Engineer: The target is an SCP domain-containing protein from Hydrocarboniphaga: MNVIETHLLGLLERANTARLDSGTNVLRIERRLTSAALDHALFLAEGGFLSHGGRHDSTPASRAEAVGYNWSRVGENVLARTTADADEAYLQWWNSEGHRANLLEPAFIDCGLARAYSPRVDCWYYVMLLAAPA

The starting binder is: MKSARDIVLEILQEIIEADPDAGFKPPDNIKFYKVLAEFLAENGINLSAEEAQKLFFEVWEEVKQ

In silico complex, binder last:
Amino acid sequence: MNVIETHLLGLLERANTARLDSGTNVLRIERRLTSAALDHALFLAEGGFLSHGGRHDSTPASRAEAVGYNWSRVGENVLARTTADADEAYLQWWNSEGHRANLLEPAFIDCGLARAYSPRVDCWYYVMLLAAPA
Amino acid sequence: MKSARDIVLEILQEIIEADPDAGFKPPDNIKFYKVLAEFLAENGINLSAEEAQKLFFEVWEEVKQ
């Protein structure tokens, strides 16, 4: 049973294909990080503003800690799009130098991946929380 | 006490940090500015959506320079 939304499996597969092509490991979906990513996506959808800052002034690292993930390194990619097409979301991250660097970072082992729709702003918010275990 | 301008600047800076691509453009969707006005109201600043939009554009112009 997949712990992420089915539409996002293709996004993960594309990221892992790029990682293998770059000579690094595949990312594993991690249940707790996905729960943290979903909470942040819901927060962004509630507020309508894209940010790495989250509920209760949280950071990507503190959100990982809050779900019990013991990390040595944390990164995060976020995105707001008016469409629900996860392939387009991947391509936008891929075409961004900073986001692509997170997609390809060899230190990351685990990730959480989620999205949420905001009817207030008519936008989809995507969150990919990437981490290396302690 | 943060001014309306300071709050909008912080929001915009966080958006840019989260998505630093040169392709970022201020939304032309009034729903975004209604949400911004609601957020400002939660912070004690009462602007219409149109006033919030004008402020956002002014701050955006300052930042892109």

Analyst: All structures and binding effects here are computed, and would need confirming by experiment.

Engineer: Take binder mutations E14->W, D19->Y and D21->L. E14 hydrogen-bonds to the target's S51, D19 to its Q92 and D21 to its S96, while D19 also touches its H99. Claim: this design and the starting binder, our incumbent, are predicted to bind about equally. True or false?

Analyst: False; predicted binding is far worse, with no reliable placement on the target. Three polar contacts probably suffer from the bulky hydrophobic replacements, but their effects can't be separated.

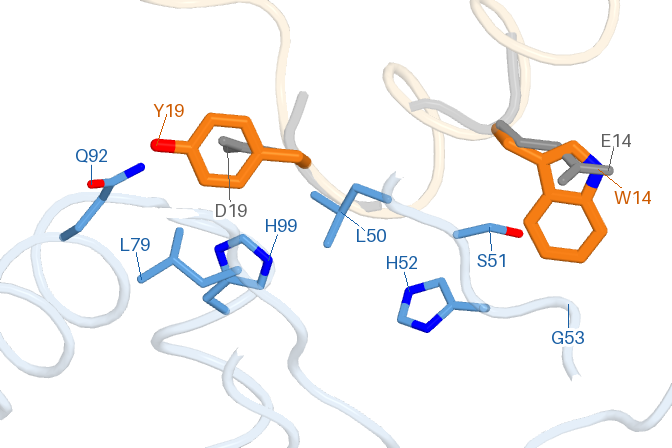
D19->Y and E14->W overlaid near target S51, Q92 and H99, with old side chains gray, new ones orange and target residues blue. Each close-up shows one of several predicted models, with close polar atoms joined by dashes; only those that persist from model to model count as bonds in the text.

Engineer: Do E14->L, F32->S and L36->F bring about stronger predicted binding? E14 bonds to target S51, F32 lies against target F49 and V121, and L36 also meets F49.

Analyst: No, modelled binding weakens greatly and the pose is uncertain. Leucine can't make the side-chain hydrogen bond, and the other mutations reshape a hydrophobic patch; any could be responsible.

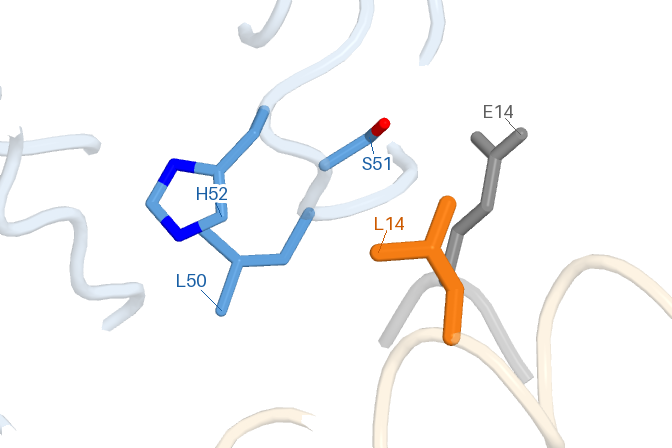
E14->L overlaid beside target L50, S51 and H52.

Engineer: A18, in the first helix, nestles against target L50 and S51, with a backbone hydrogen bond to target H99. Does A18->L do anything to binding at all?

Analyst: Yes, it sharply weakens predicted binding, leaving no dependable pose. Alanine probably allows a close approach that leucine obstructs.

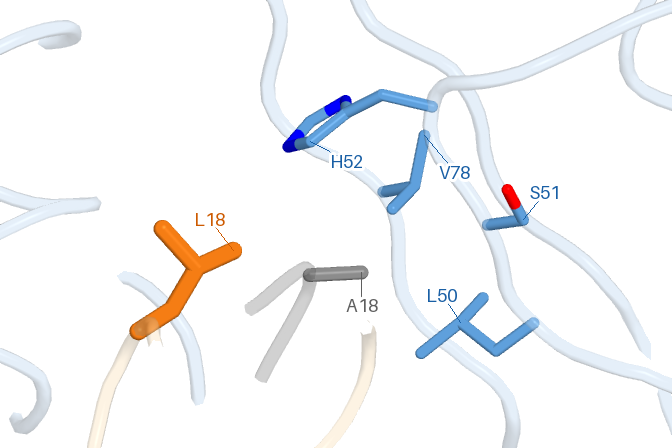
A18->L overlaid near target L50, S51 and V78.

Engineer: Do D19->I, N29->A and E38->K make the binder stickier? D19 contacts target Q92 and H99, N29 hydrogen-bonds to the backbone of target V121, and E38 forms a salt bridge with target R120.

Analyst: No, it's predicted to be far less sticky, with its position unresolved. Two hydrogen-bonding side chains go, and lysine could repel R120. The blame may be shared.

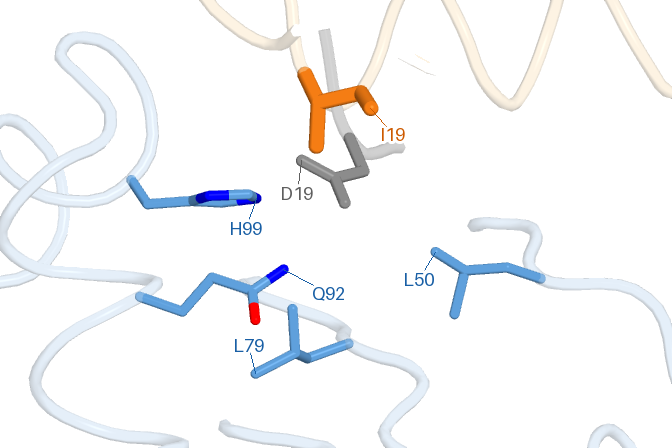
D19->I overlaid near target Q92 and H99.

Engineer: What are I15->G, A18->I and F32->I likely to do? I15 touches target L50, A18 meets target L50, S51 and H99, and F32 meets target F49 and V121.

Analyst: Likely diminish binding greatly; no convincing complex is predicted. Enlarging A18 fits the earlier crowding explanation, though glycine may also loosen the helix, and the aromatic ring is gone.

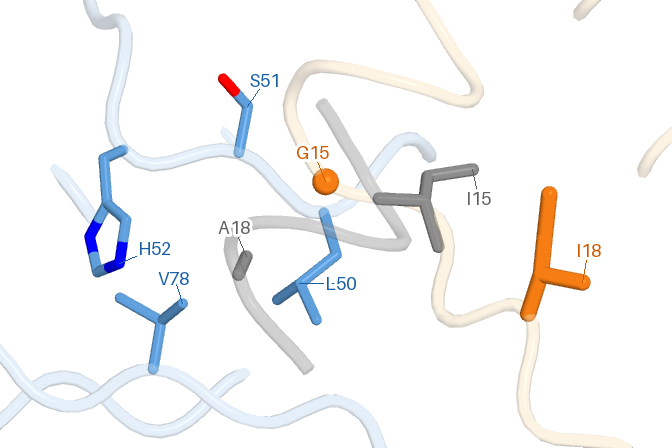
A18->I and I15->G overlaid beside target L50 and S51.

Engineer: What's the binding outcome of I11->V, D19->G and K31->S? I11 rests against target F49, D19 contacts target Q92 and H99, and K31 lies along target R120.

Analyst: A large predicted reduction, without a trustworthy pose. All three side chains shrink, plausibly giving up contact across the interface.

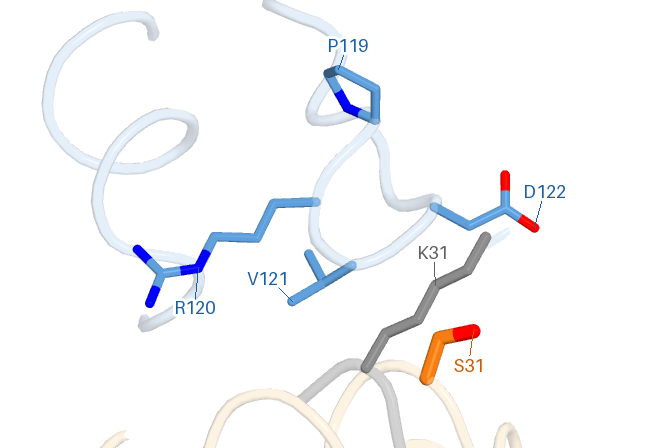
K31->S near target R120, V121 and D122.

Engineer: Now F32->E alone, replacing the third-helix ring that touches target F49 and V121. Claim: it and the incumbent bind about equally in the model. True or false?

Analyst: False; computed binding is far worse and the docking is uncertain. A charge suits these nonpolar neighbours poorly, and losing phenylalanine's fit probably matters too.

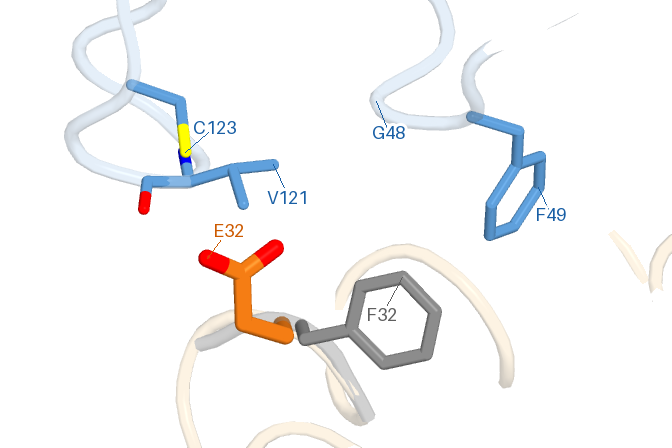
F32->E overlaid near target F49 and V121.

Engineer: Does E38->T, at the salt bridge with target R120, bring about stronger predicted binding?

Analyst: No, predicted binding weakens greatly, with no settled pose. Threonine is short and neutral, which suggests that glutamate's reach and negative charge matter here.

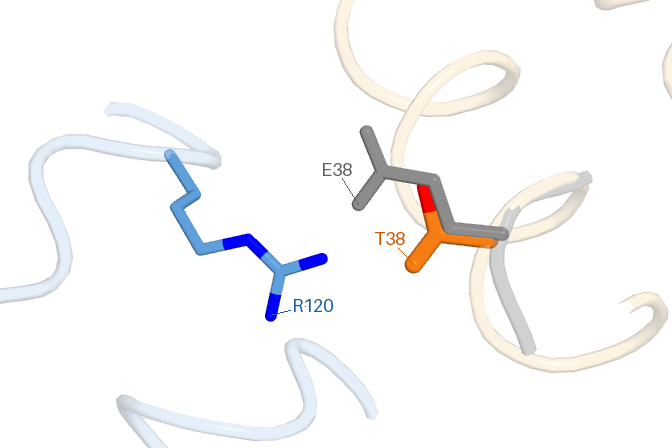
E38->T overlaid beside target R120.

Engineer: V35, in the third helix, touches target F49, R120 and V121. Does V35->A do anything to binding at all?

Analyst: Yes, it weakens predicted binding, though less severely than the earlier mutations, and the placement is doubtful. Losing two methyl groups may cost useful contact in this particular sequence.

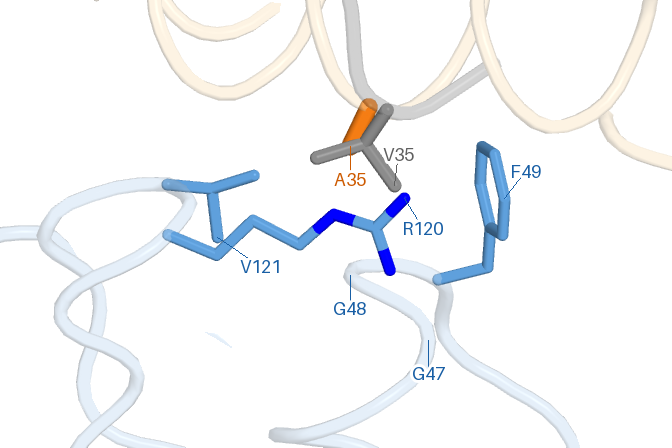
V35->A near target F49, R120 and V121.

Engineer: Its neighbour L36 leans on target F49. Does L36->P make the binder stickier?

Analyst: No, far less sticky by prediction, and no clear binding arrangement emerges. Proline lacks the backbone hydrogen a helix needs, so it probably distorts the helix facing F49.

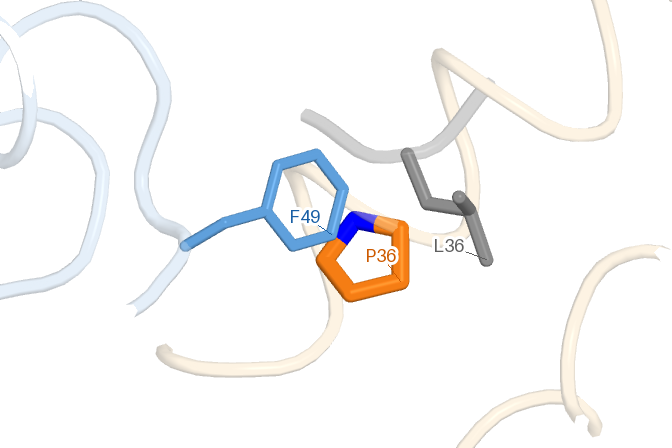
L36->P beside target F49.

Engineer: A22, in the second helix, has no consistent contact with the target. What's A22->T likely to do?

Analyst: Likely enhance binding, so this design becomes the incumbent. T22 makes no lasting target contact either, but binder K31 now also touches target V121. Any benefit is presumably indirect.

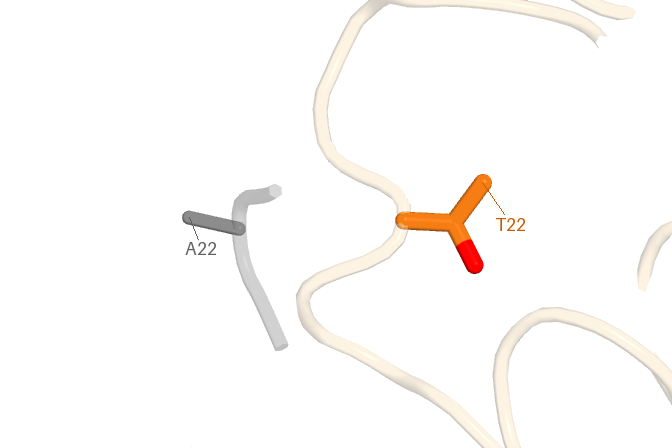
A22->T, with the old binder overlaid on the new pose and no target residue close enough to draw.

Engineer: With T22 in place, what's the binding outcome of I11->L, E14->Y and D21->S? I11 touches target F49, while E14 and D21 lie against and hydrogen-bond to target S51 and S96 respectively.

Analyst: A large predicted reduction, with the pose in doubt. Tyrosine may fit poorly by S51, but E14 hasn't changed alone, so the cause stays open.

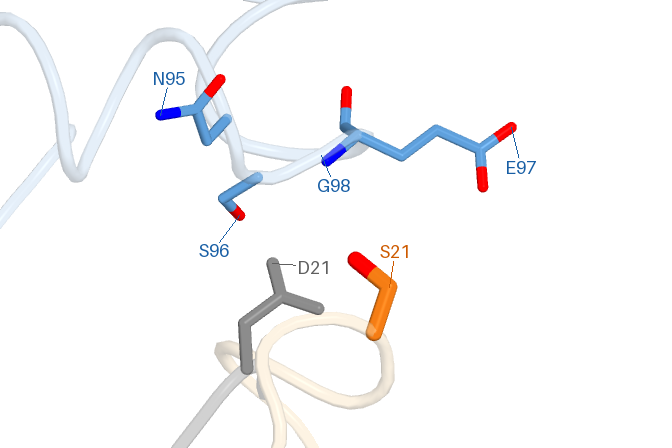
D21->S overlaid near target S96 and G98.

Engineer: Take V35->A again, now alongside T22. V35 still touches target F49, R120 and V121. Claim: this design and the incumbent are predicted to bind about equally. True or false?

Analyst: False; it's predicted to bind better and becomes the incumbent. A35 touches only R120. Binder K31 trades its contact with target V121 for a salt bridge to target D122, and binder D21 gains a hydrogen bond to the backbone of target G98. The smaller side chain may let the binder settle differently. Only T22 separates this from the earlier V35->A design, so the effect appears to depend on context.

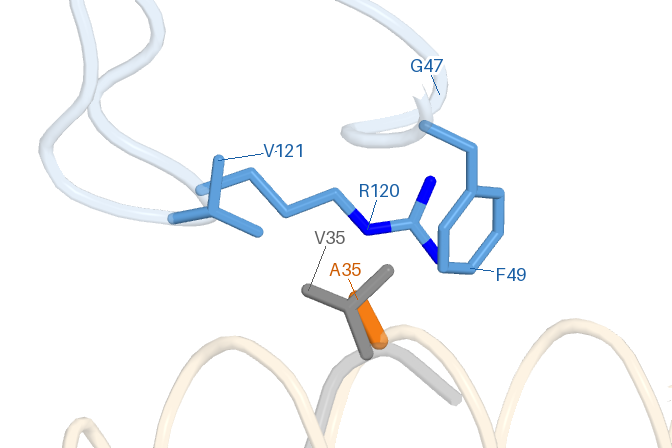
V35->A near target G47, F49, R120 and V121.

Engineer: Do D19->E, F32->Y and F39->Y bring about stronger predicted binding? In this incumbent, D19 touches target H99, and both phenylalanines touch target F49.

Analyst: No, modelled binding falls steeply and the complex is poorly defined. These mutations look conservative, but an extra methylene or hydroxyl can upset a close fit. Which one matters is unclear.

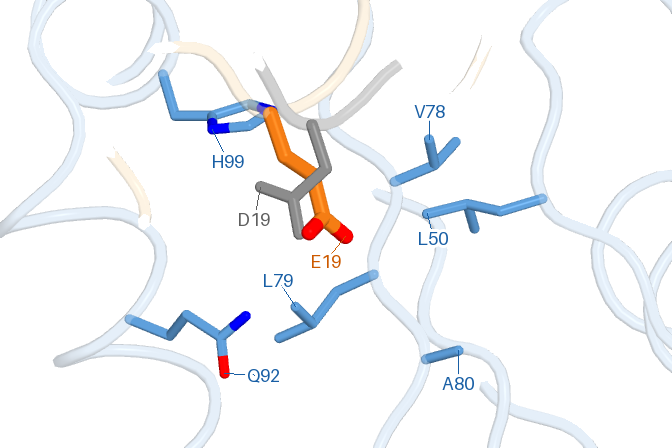
D19->E near target L79, Q92 and H99.

Engineer: Do E14->K, A35->L and L36->F do anything to binding at all? E14 bonds to and touches target S51, A35 meets target R120, and L36 meets target F49.

Analyst: Yes, they greatly weaken predicted binding, leaving no credible pose. Two enlarged neighbours could crowd the third helix's contact face, and the charge reversal may contribute.

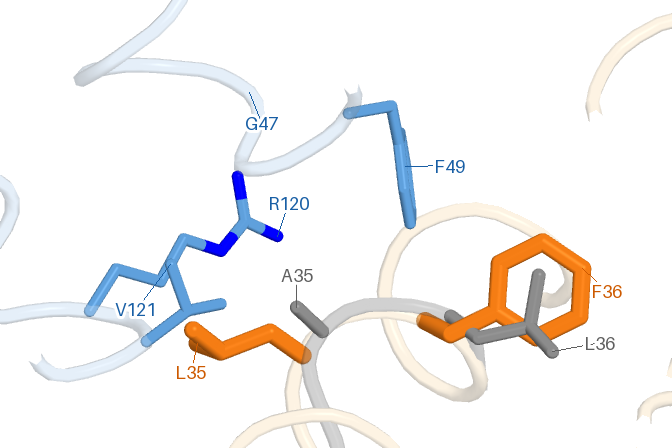
A35->L and L36->F overlaid near target F49 and R120.

Engineer: K25 sits in a loop without a persistent target contact. Does K25->A make the binder stickier?

Analyst: No, it's predicted to be far less sticky and can't be placed reliably. The contacts don't explain this; lysine might support the loop's shape.

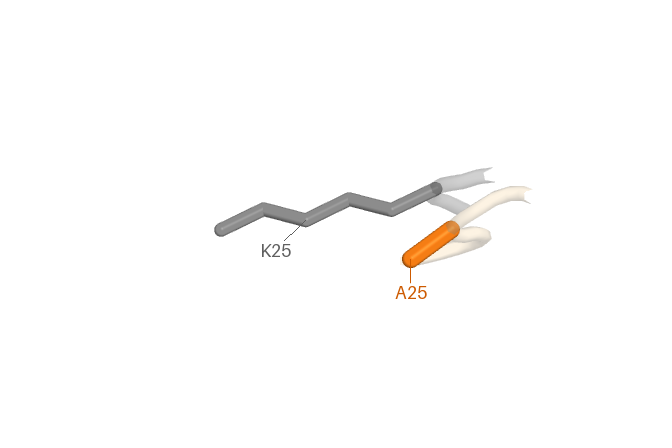
K25->A overlaid on the incumbent's pose, with no target residue close enough to draw.

Engineer: What are I15->M, Q53->R and K64->T likely to do? I15 touches target L50; the other two sit in the fourth helix without regular target contact.

Analyst: Likely enhance binding, giving a new incumbent with all three. M15 only grazes L50, and R53 and T64 stay out of steady contact. Binder K31 regains target V121, while binder E14 loses its close packing with target S51 and binder D21 loses target S96. These shifts don't explain the gain or single out a mutation.

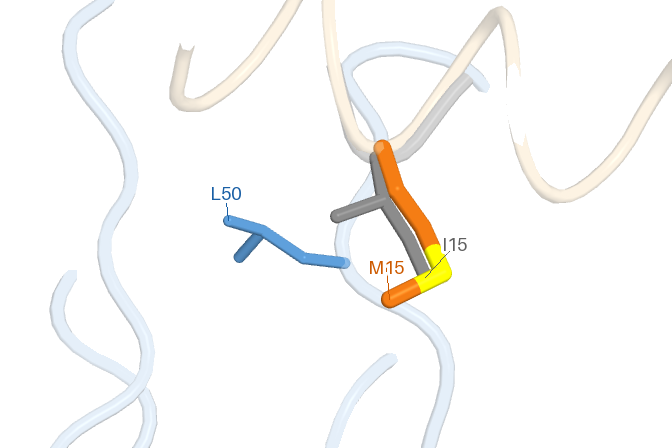
I15->M beside target L50.

Engineer: What's the binding outcome of F24->K, F39->K and F57->I? F39 touches target F49, while F24 in the second helix and F57 in the fourth make no sustained target contact.

Analyst: A predicted improvement, and all three are kept. K39 still lies against F49, plausibly through its hydrocarbon stem, so a ring isn't essential there. K24 and I57 have no steady target contact, and no single mutation can take the credit.

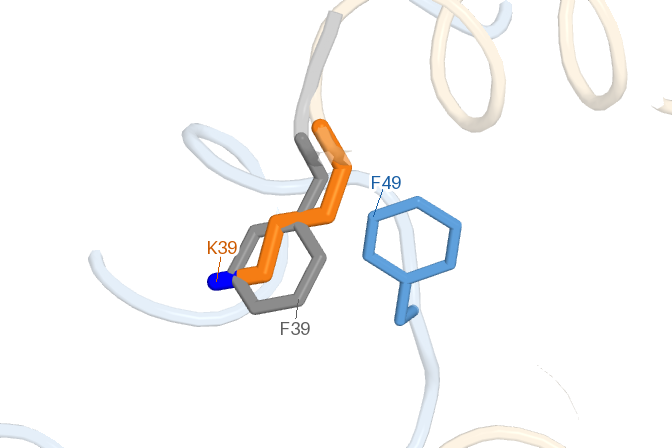
F39->K beside target F49.

Engineer: Which design is best overall?

Analyst: That one, with a confidently modelled interface and far better predicted binding than the start. It carries I15->M, A22->T, F24->K, V35->A, F39->K, Q53->R, F57->I and K64->T: MKSARDIVLEILQEMIEADPDTGKKPPDNIKFYKALAEKLAENGINLSAEEARKLFIEVWEEVTQ

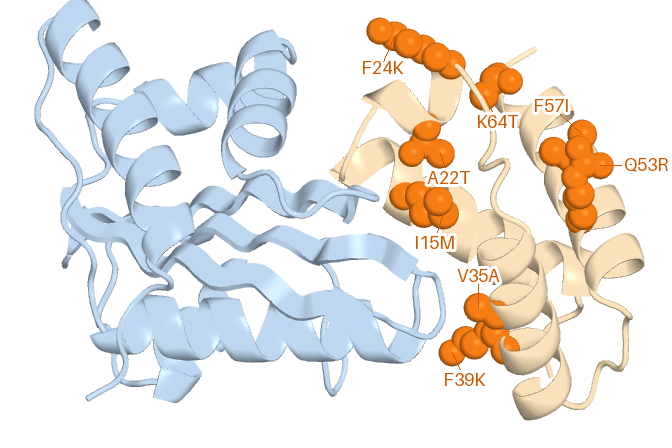
The whole final complex, with the target pale blue, the binder pale orange and side chains that differ from the start as orange spheres.

Engineer: What does this target want from a binder?

Analyst: The predictions favor nonpolar contact around target F49, supplied by binder I11, F32, L36 and probably the stem of K39. They favor a small residue at binder position 18, close to target L50, S51 and H99. Target R120 takes a salt bridge from binder E38, with K31 and A35 alongside; alanine is favored at 35 only once T22 is present. Binder E14 and N29 hydrogen-bond to target S51 and the V121 backbone, though neither was changed alone.

The predictions argue against bulk at binder position 18, a negative charge at 32, proline at 36 and losing the acid at 38. Positions outside the interface need care too: A22->T helps predicted binding, while K25->A greatly harms it.